The target is a SUKH-4 immunity protein from a toxin-antitoxin system of Micromonosporaceae: MADHGSVSGDETYVPAAFVAAHRWLPPTSYRADGLPLEVVSVSECLTDFHPHDRESAIVAPWHTSLDDAALAAGETCLAGPVHILGMSLPGSDAAGLLTLIERVFGQPRPILENLSSGVAPSVAGGLGFEVLGFDEGQFHSWLCYSLHRDAVVELGISPGEHGLLGTLAEARLVADMANRDRDSEDGFAGDCTWFPALISQYDRFPGL

The starting design was a 73-residue minibinder: MVSEEELREQLRFLDDVLREYEELAERRSSNYLRRFLHYMFFRFKRLFPDASEEKFDIFRNLYDEAIERDLND

Backbone model:
Amino acid sequence: MADHGSVSGDETYVPAAFVAAHRWLPPTSYRADGLPLEVVSVSECLTDFHPHDRESAIVAPWHTSLDDAALAAGETCLAGPVHILGMSLPGSDAAGLLTLIERVFGQPRPILENLSSGVAPSVAGGLGFEVLGFDEGQFHSWLCYSLHRDAVVELGISPGEHGLLGTLAEARLVADMANRDRDSEDGFAGDCTWFPALISQYDRFPGL
Amino acid sequence: MVSEEELREQLRFLDDVLREYEELAERRSSNYLRRFLHYMFFRFKRLFPDASEEKFDIFRNLYDEAIERDLND
């Protein structure tokens, strides 16, 4: 049956936050462990966990606006290129995350603020999809939890360029796997809720 | 600015992490060890945000060791 009346095939994305970030160049042992030559992430865990390498130097805090992230990028004194990244969520994941944030912390955060305000989706140059996990106010990358190894074995899905996935469908499969396997394997850290996020890069569009 | 009491609490936390890591290393996979270290790193950061970078490096070094262990079988 042909559905000539369908006008919706694409997911609607809710902008959540913006950051200034460096790209991470994983060490050789991490690359042998299945990471790409270069990782781009909005996750605090990658930036905080690997900051002693100046090439992976500090990501600025999450910001509600692109302008604030751009200002933070201009104020950094760290070596190497600093990129302006944005995180956007599919509508259903945005609603789910808002519920989690309101129940677990109740603290104001840029992400809570953007998701609560109903900010209109922005047009962005998508770089790819990350799988992020929310745990007590922290956003973790699937790469920090080595879930990319599980994704290869169970789904045949590998990180692509920059450590990102090429499609929402792949990212959804990984997030679903992570939520199922995480609970059964982790015992004590089953609090993390995993979800797909579209990662966009803005440093080629000054004045957005 | 870190009090002597807080410093002692930081060191106790780290000692507990190291002891548990050693116990887990005998019976858990490298993936489990890395997830444990990652979880404890951010728990430490929440409890002791003013801790020195040297103390955060303890978690990172153990994480690197867990990767090396997996690669070497």

The site combined aromatic target residues (Y30, F49, Y145, F188) with charged ones, mostly acidic (D33, D48, D150) but including R149. The binder met it with its second and third helices. All structures and binding outcomes here were computed, and none was measured. Each step made changes to the best design so far, called the parent.

## Step 1: R35->G + F42->I

On binder helix 2, R35 formed a salt bridge with target D150 and both packed against and hydrogen-bonded to Y145. Binder F42 sat against target C45, D48, Q138 and H140. With both changes in place, the binder was predicted to underperform the parent. It docked differently, G35 making a backbone hydrogen bond to target Y30 and I42 meeting Y145. The larger side chains had probably helped set the original orientation.

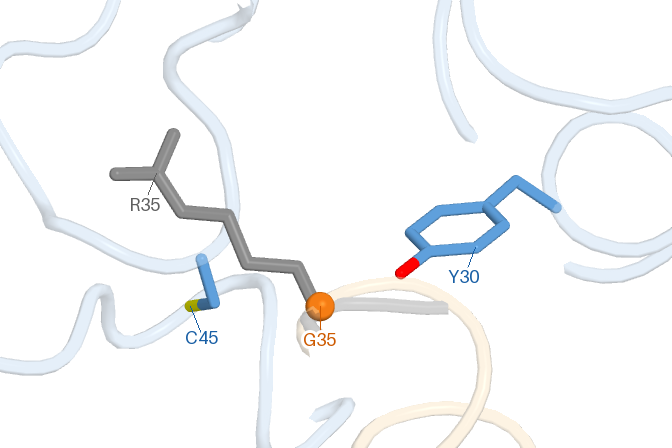
R35->G near target Y30 and C45, with the old binder laid onto the new pose (old side chain gray, new orange, target residues blue). Here and below, any dashes link polar atoms that lie close in one sampled model; a bond that most other predictions lack is treated as absent in the text.

## Step 2: E53->P + D70->R

On binder helix 3, E53 grazed target P51, while D70 paired with target R149 close to the acidic D33. The changes rendered the binder less potent in predicted binding. P53 had no lasting contact, and R70 lay against target R149. Repulsion between the arginines may have hurt, as may proline in a helix.

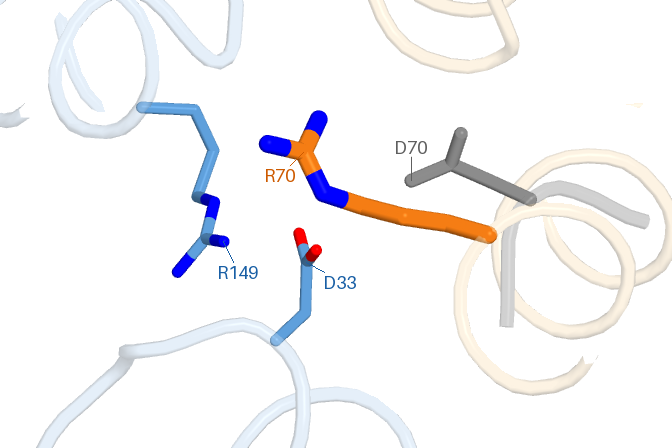
D70->R with target D33 and R149.

## Step 3: K45->D + E68->H

Binder K45, on helix 2, made a salt bridge with target D48, and E68, on helix 3, only brushed target S29. Carrying these changes, the binder was severely impaired in predicted binding relative to the parent. It could not be placed reliably, but an acid facing target D48 is a likely cause.

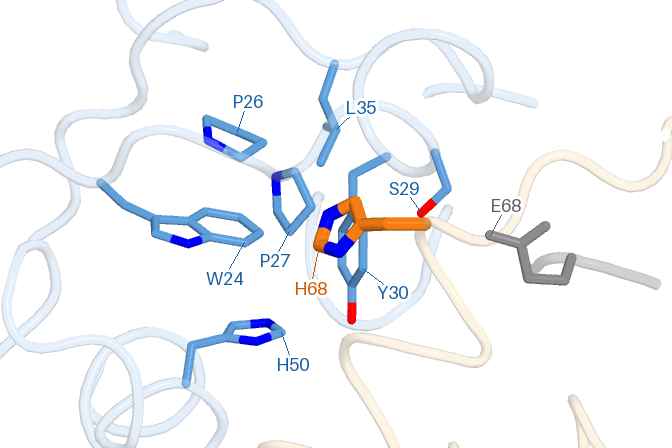
E68->H near target P27, S29 and Y30, overlaid on the parent's pose.

## Step 4: F36->Y + L71->K

The binder was altered at F36, which met target F188 from helix 2, and at L71, which met S29 and A32 from helix 3. Its predicted grip stayed about as it was, and the parent was kept. Y36 still met target F188, while K71 found no steady partner. New hydrogen bonds from binder N31 and Y63 to target D150 and S146, respectively, may have offset that loss.

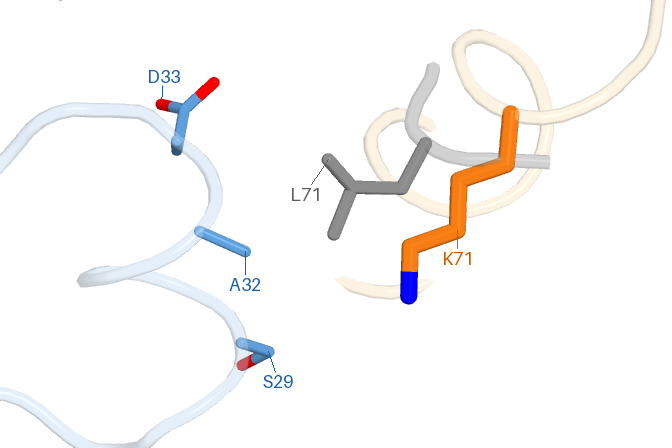
L71->K with target S29, A32 and D33.

## Step 5: Y32->E + R60->F

Binder Y32, on helix 2, rested on target F188. R60, on helix 3, hydrogen-bonded to the target backbone at D48 and F49 and lay against F49 and P51. With the pair in place, the binder underperformed the parent in the predictions. E32 scarcely reached F188, and F60 kept the packing without the hydrogen bonds, which phenylalanine's ring cannot donate. Those losses apparently outweighed gains elsewhere, including binder L24 against target F188.

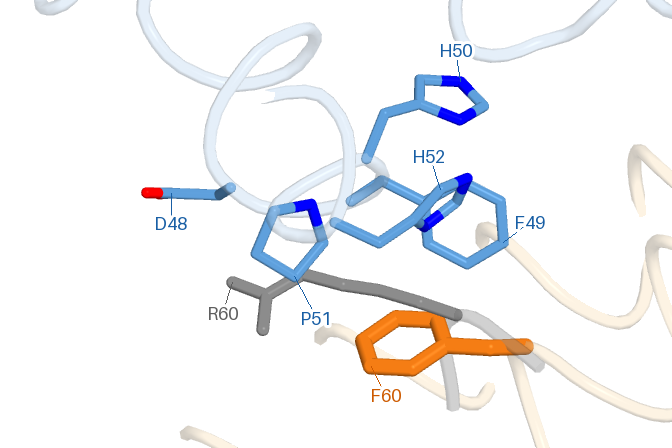
R60->F with target D48, F49 and P51.

## Step 6: R34->Q + F42->W

On binder helix 2, R34 paired with target D33 near the like-charged R149, and F42 covered the patch around target C45. These changes lowered the binder's predicted potency. Q34 hydrogen-bonded to target S146, and W42 added target E44 to the old contacts. Either the lost salt bridge mattered or the bigger ring fitted less well; the contacts do not settle it.

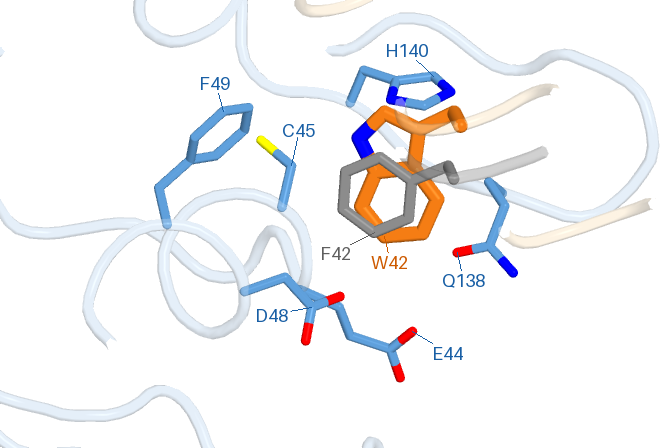
F42->W with target E44, C45, D48, Q138 and H140.

## Step 7: Y32->S + R46->N

Binder Y32 leaned on target F188, and R46, also on helix 2, formed a salt bridge with target E136. Carrying both changes, the binder was essentially unchanged in predicted binding, so the parent stayed. S32 and N46 made only glancing contacts, and the two hydrogen bonds from step 4 reappeared. Neither original side chain seemed essential.

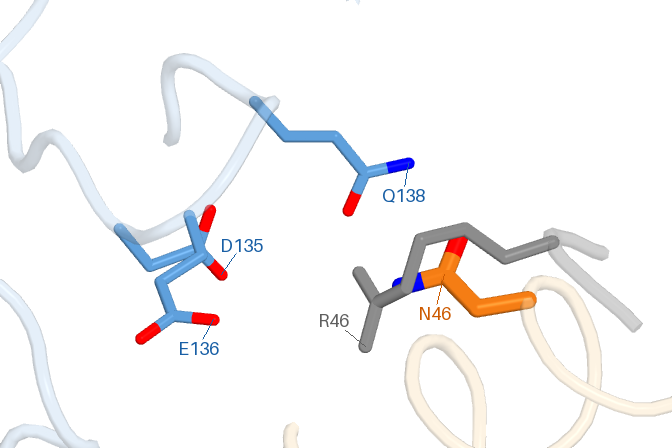
R46->N with target D135, E136 and Q138.

## Step 8: F42->L + D70->Q

The binder was altered at F42, by target C45 and H140, and at D70, the partner of target R149. Its predicted grip loosened sharply, and no dependable bound structure emerged. Losing a broad ring and a charge pair may have weakened both helices' hold at once.

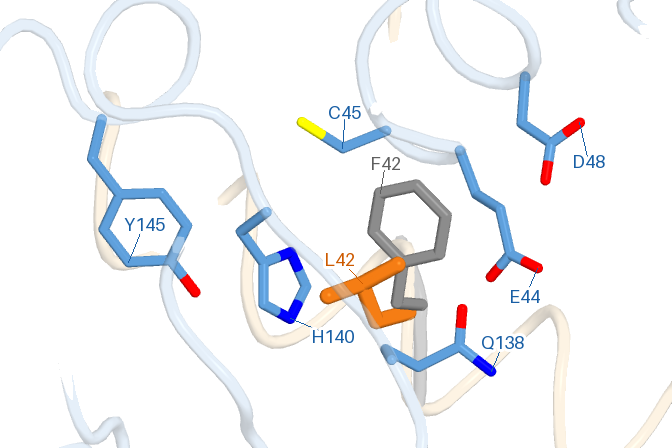
F42->L near target C45, D48, Q138 and H140, overlaid on the parent's pose.

## Step 9: R46->K + L71->S

Binder R46 paired with target E136, and L71 touched target S29 and A32. With these changes in place, the binder fell short of the parent in computed binding. K46 preserved the salt bridge, but S71 lost steady contact. Binder H38 also gave up packing against target Y145 and gained a hydrogen bond to the C144 backbone. The cause is unclear, since step 4 had tolerated losing L71.

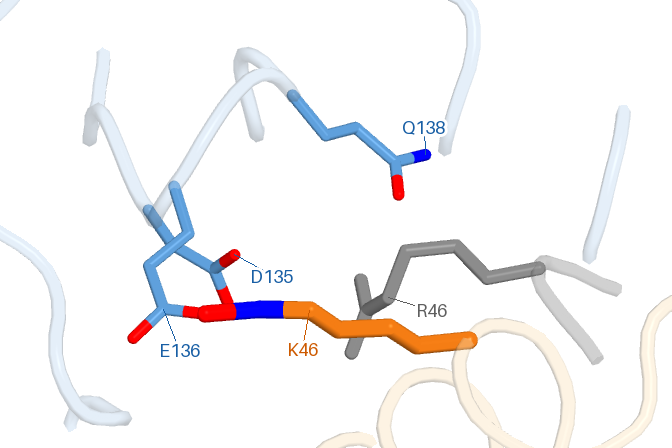
R46->K with target D135, E136 and Q138.

## Step 10: R35->F + H38->I

Binder R35 held target Y145 and D150, while H38, a turn along helix 2, nestled among target C45, F49, H140, C144 and Y145. The changes rendered the binder far less potent in predicted binding, with no trustworthy placement. Neither new side chain can make the polar bonds of the one it replaced, which probably mattered at the heart of the site.

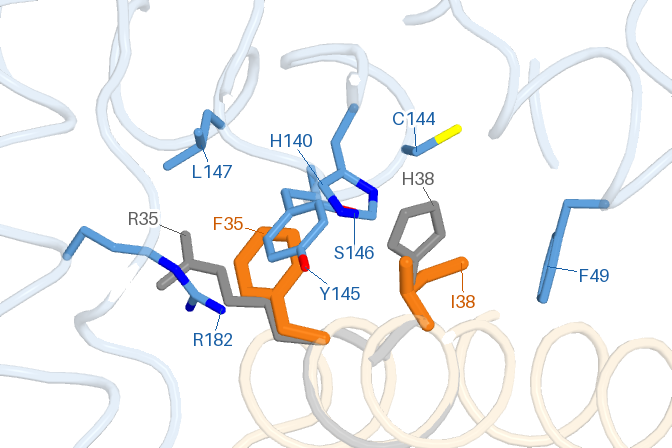
R35->F + H38->I near target F49, H140, C144 and Y145, overlaid on the parent's pose.

## Step 11: N31->L + Y63->N

Binder N31, on helix 2, skimmed target S146, R149 and D150. Y63, on helix 3, lay against target Y30 and F49 and hydrogen-bonded to the C144 backbone. Carrying the pair, the binder was improved in predicted binding and became the new parent.

L31 packed against target R149, plausibly using the nonpolar stretch of that arginine's side chain. N63 kept contact with target F49 and hydrogen-bonded to Y30, suggesting that a small polar residue fits there. Either change, or both, could explain the gain.

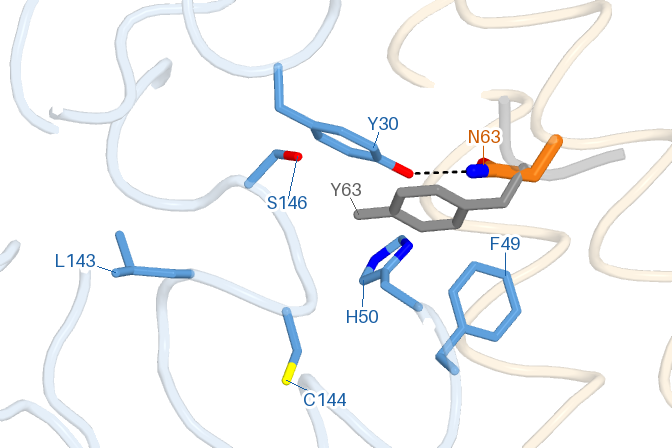
Y63->N with target Y30, F49 and C144.

## Step 12: R35->V + F41->Y

In the new parent, R35 bonded to target D150 and the backbone of Y145 and S146, and touched F188. Binder F41, on helix 2, lay against target D48 and F49. Altering both greatly loosened the predicted grip and left the docking uncertain. Valine lacks arginine's reach and charge, and tyrosine's added hydroxyl may also have fitted poorly.

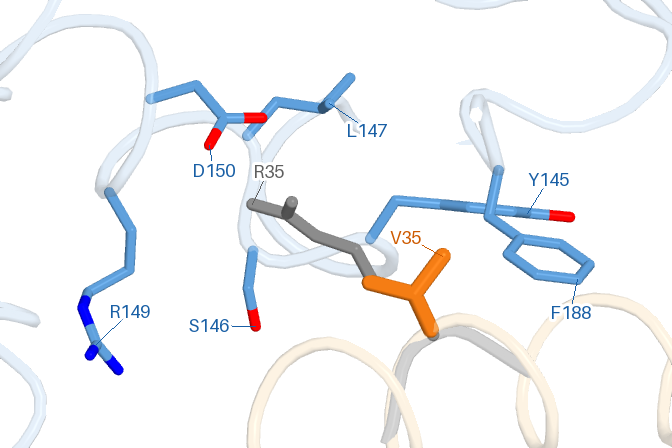
R35->V near target Y145, S146, D150 and F188, overlaid on the parent's pose.

## Step 13: K45->V + D70->T

Binder K45 and D70 formed salt bridges with target D48 and R149, respectively. With both changes in place, the binder was predicted to underperform the parent by a wide margin. No reliable complex emerged, plausibly because two neutral side chains could sustain neither charge pair.

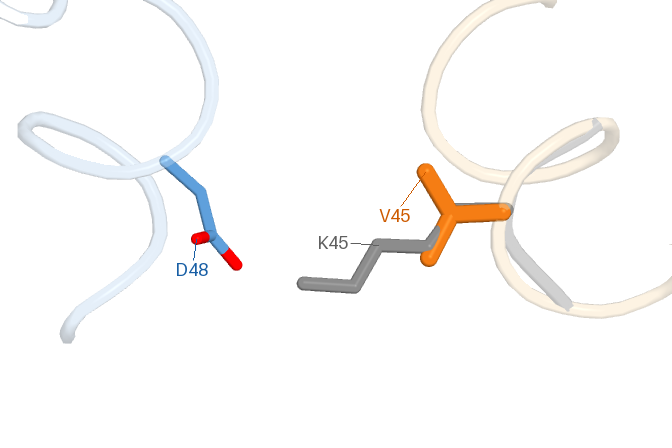
K45->V near target D48, overlaid on the parent's pose.

## Step 14: R35->E + R60->G

Both binder arginines hydrogen-bonded to the target backbone, R35 at Y145 and S146 and R60 at D48 and F49. Replacing them rendered the binder much less potent in the prediction, and its position was unresolved. E35 would probably repel target D150, while glycine offers no side chain and tends to destabilize helices.

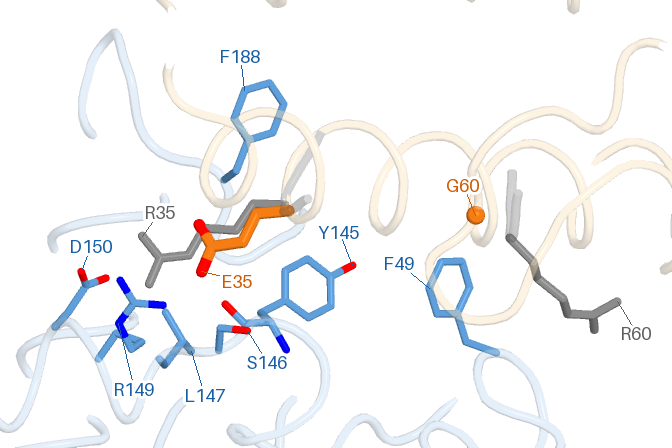
R35->E + R60->G near target F49, Y145, S146 and D150, overlaid on the parent's pose.

## Step 15: F41->L + I67->R

Binder F41 covered target D48 and F49, and I67, on helix 3, rested on target Y30. Carrying these changes, the binder was heavily impaired in modelled binding and could not be docked with confidence. A smaller side chain by target F49 and a charged one by Y30 may each have spoiled nonpolar packing.

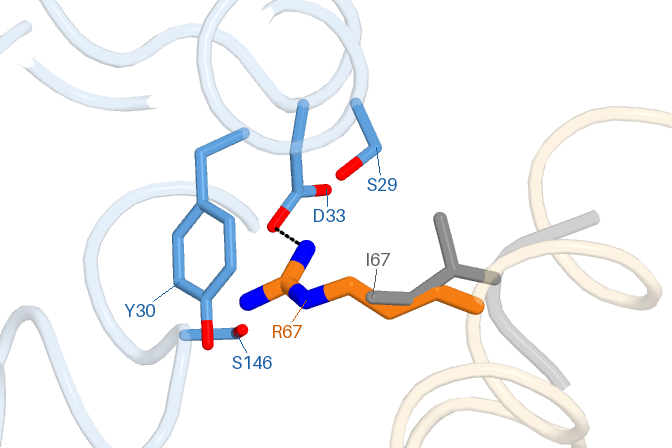
I67->R with target S29, Y30, D33 and S146.

## Step 16: Y39->E + D70->Y

The binder was altered at Y39, on helix 2, which lay along target F188, G190 and D191 and hydrogen-bonded to D191, and at D70, which paired with target R149. Its predicted grip became far looser, with no clear bound arrangement. Likely causes are an acid replacing a ring beside target D191 and the loss of the R149 salt bridge.

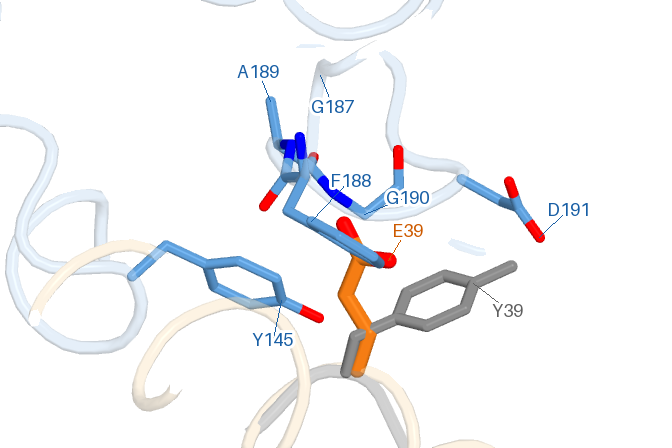
Y39->E near target F188, G190 and D191, overlaid on the parent's pose.

## Step 17: H38->Y + R46->Y

Binder H38 sat among target F49, C144 and Y145, hydrogen-bonding to the C144 backbone, while R46 now hardly reached target E136. With both tyrosines in place, the binder was predicted to outperform the parent, and the changes were kept.

Y38 retained the packing and also reached target H140, with which it formed a hydrogen bond. Y46 had no stable contact. Binder R60 gained a salt bridge with target D48 and lost its hydrogen bond to F49. The contacts suggest that Y38 filled this ring-lined patch better, though it was never tested alone.

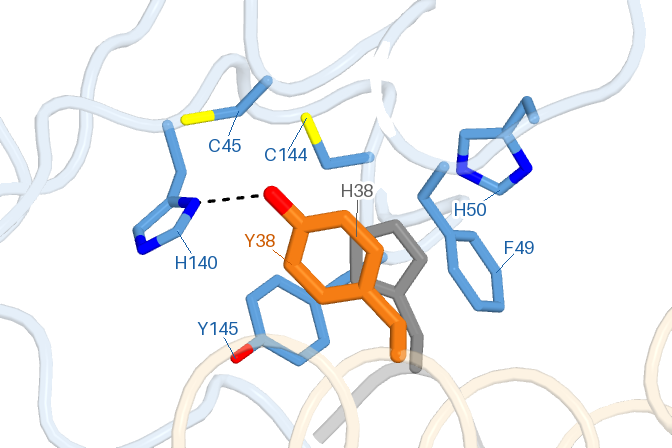
H38->Y with target F49, H140, C144 and Y145.

## The final design

The best design carried N31->L + H38->Y + R46->Y + Y63->N. It was predicted to bind far better than the start, with a confidently modelled interface.

Its sequence was: MVSEEELREQLRFLDDVLREYEELAERRSSLYLRRFLYYMFFRFKYLFPDASEEKFDIFRNLNDEAIERDLND

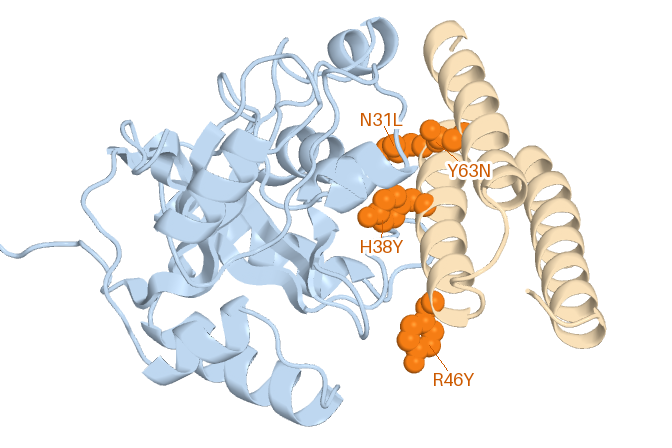
The final complex, with the target pale blue, the binder pale orange and the side chains that differ from the start as orange spheres.

## What this target wants

Because changes came in pairs, preferences at single positions are inferences. The predictions favor an aromatic face on binder helix 2: Y38 among target F49, H140 and Y145, Y39 by F188 and D191, F41 on F49, and F42 by C45 and H140. Around it they favor complementary charges, with binder R35 facing target D150, K45 and R60 facing D48, D70 facing R149, and perhaps R34 facing D33. Arginine seems well suited to binder positions 35 and 60 because it also hydrogen-bonds to the target backbone.

The predictions also favor nonpolar binder residues L31 and I67 against target R149 and Y30, and a small hydrogen-bonding residue at binder position 63. Binder positions 32, 36, 46 and 71 each tolerated at least one replacement. The changes to avoid, going by predicted binding, are acids facing target D48, D150 or D191, a positive charge at binder position 70, and any that strip away the anchoring charges or trade the central rings for aliphatic side chains.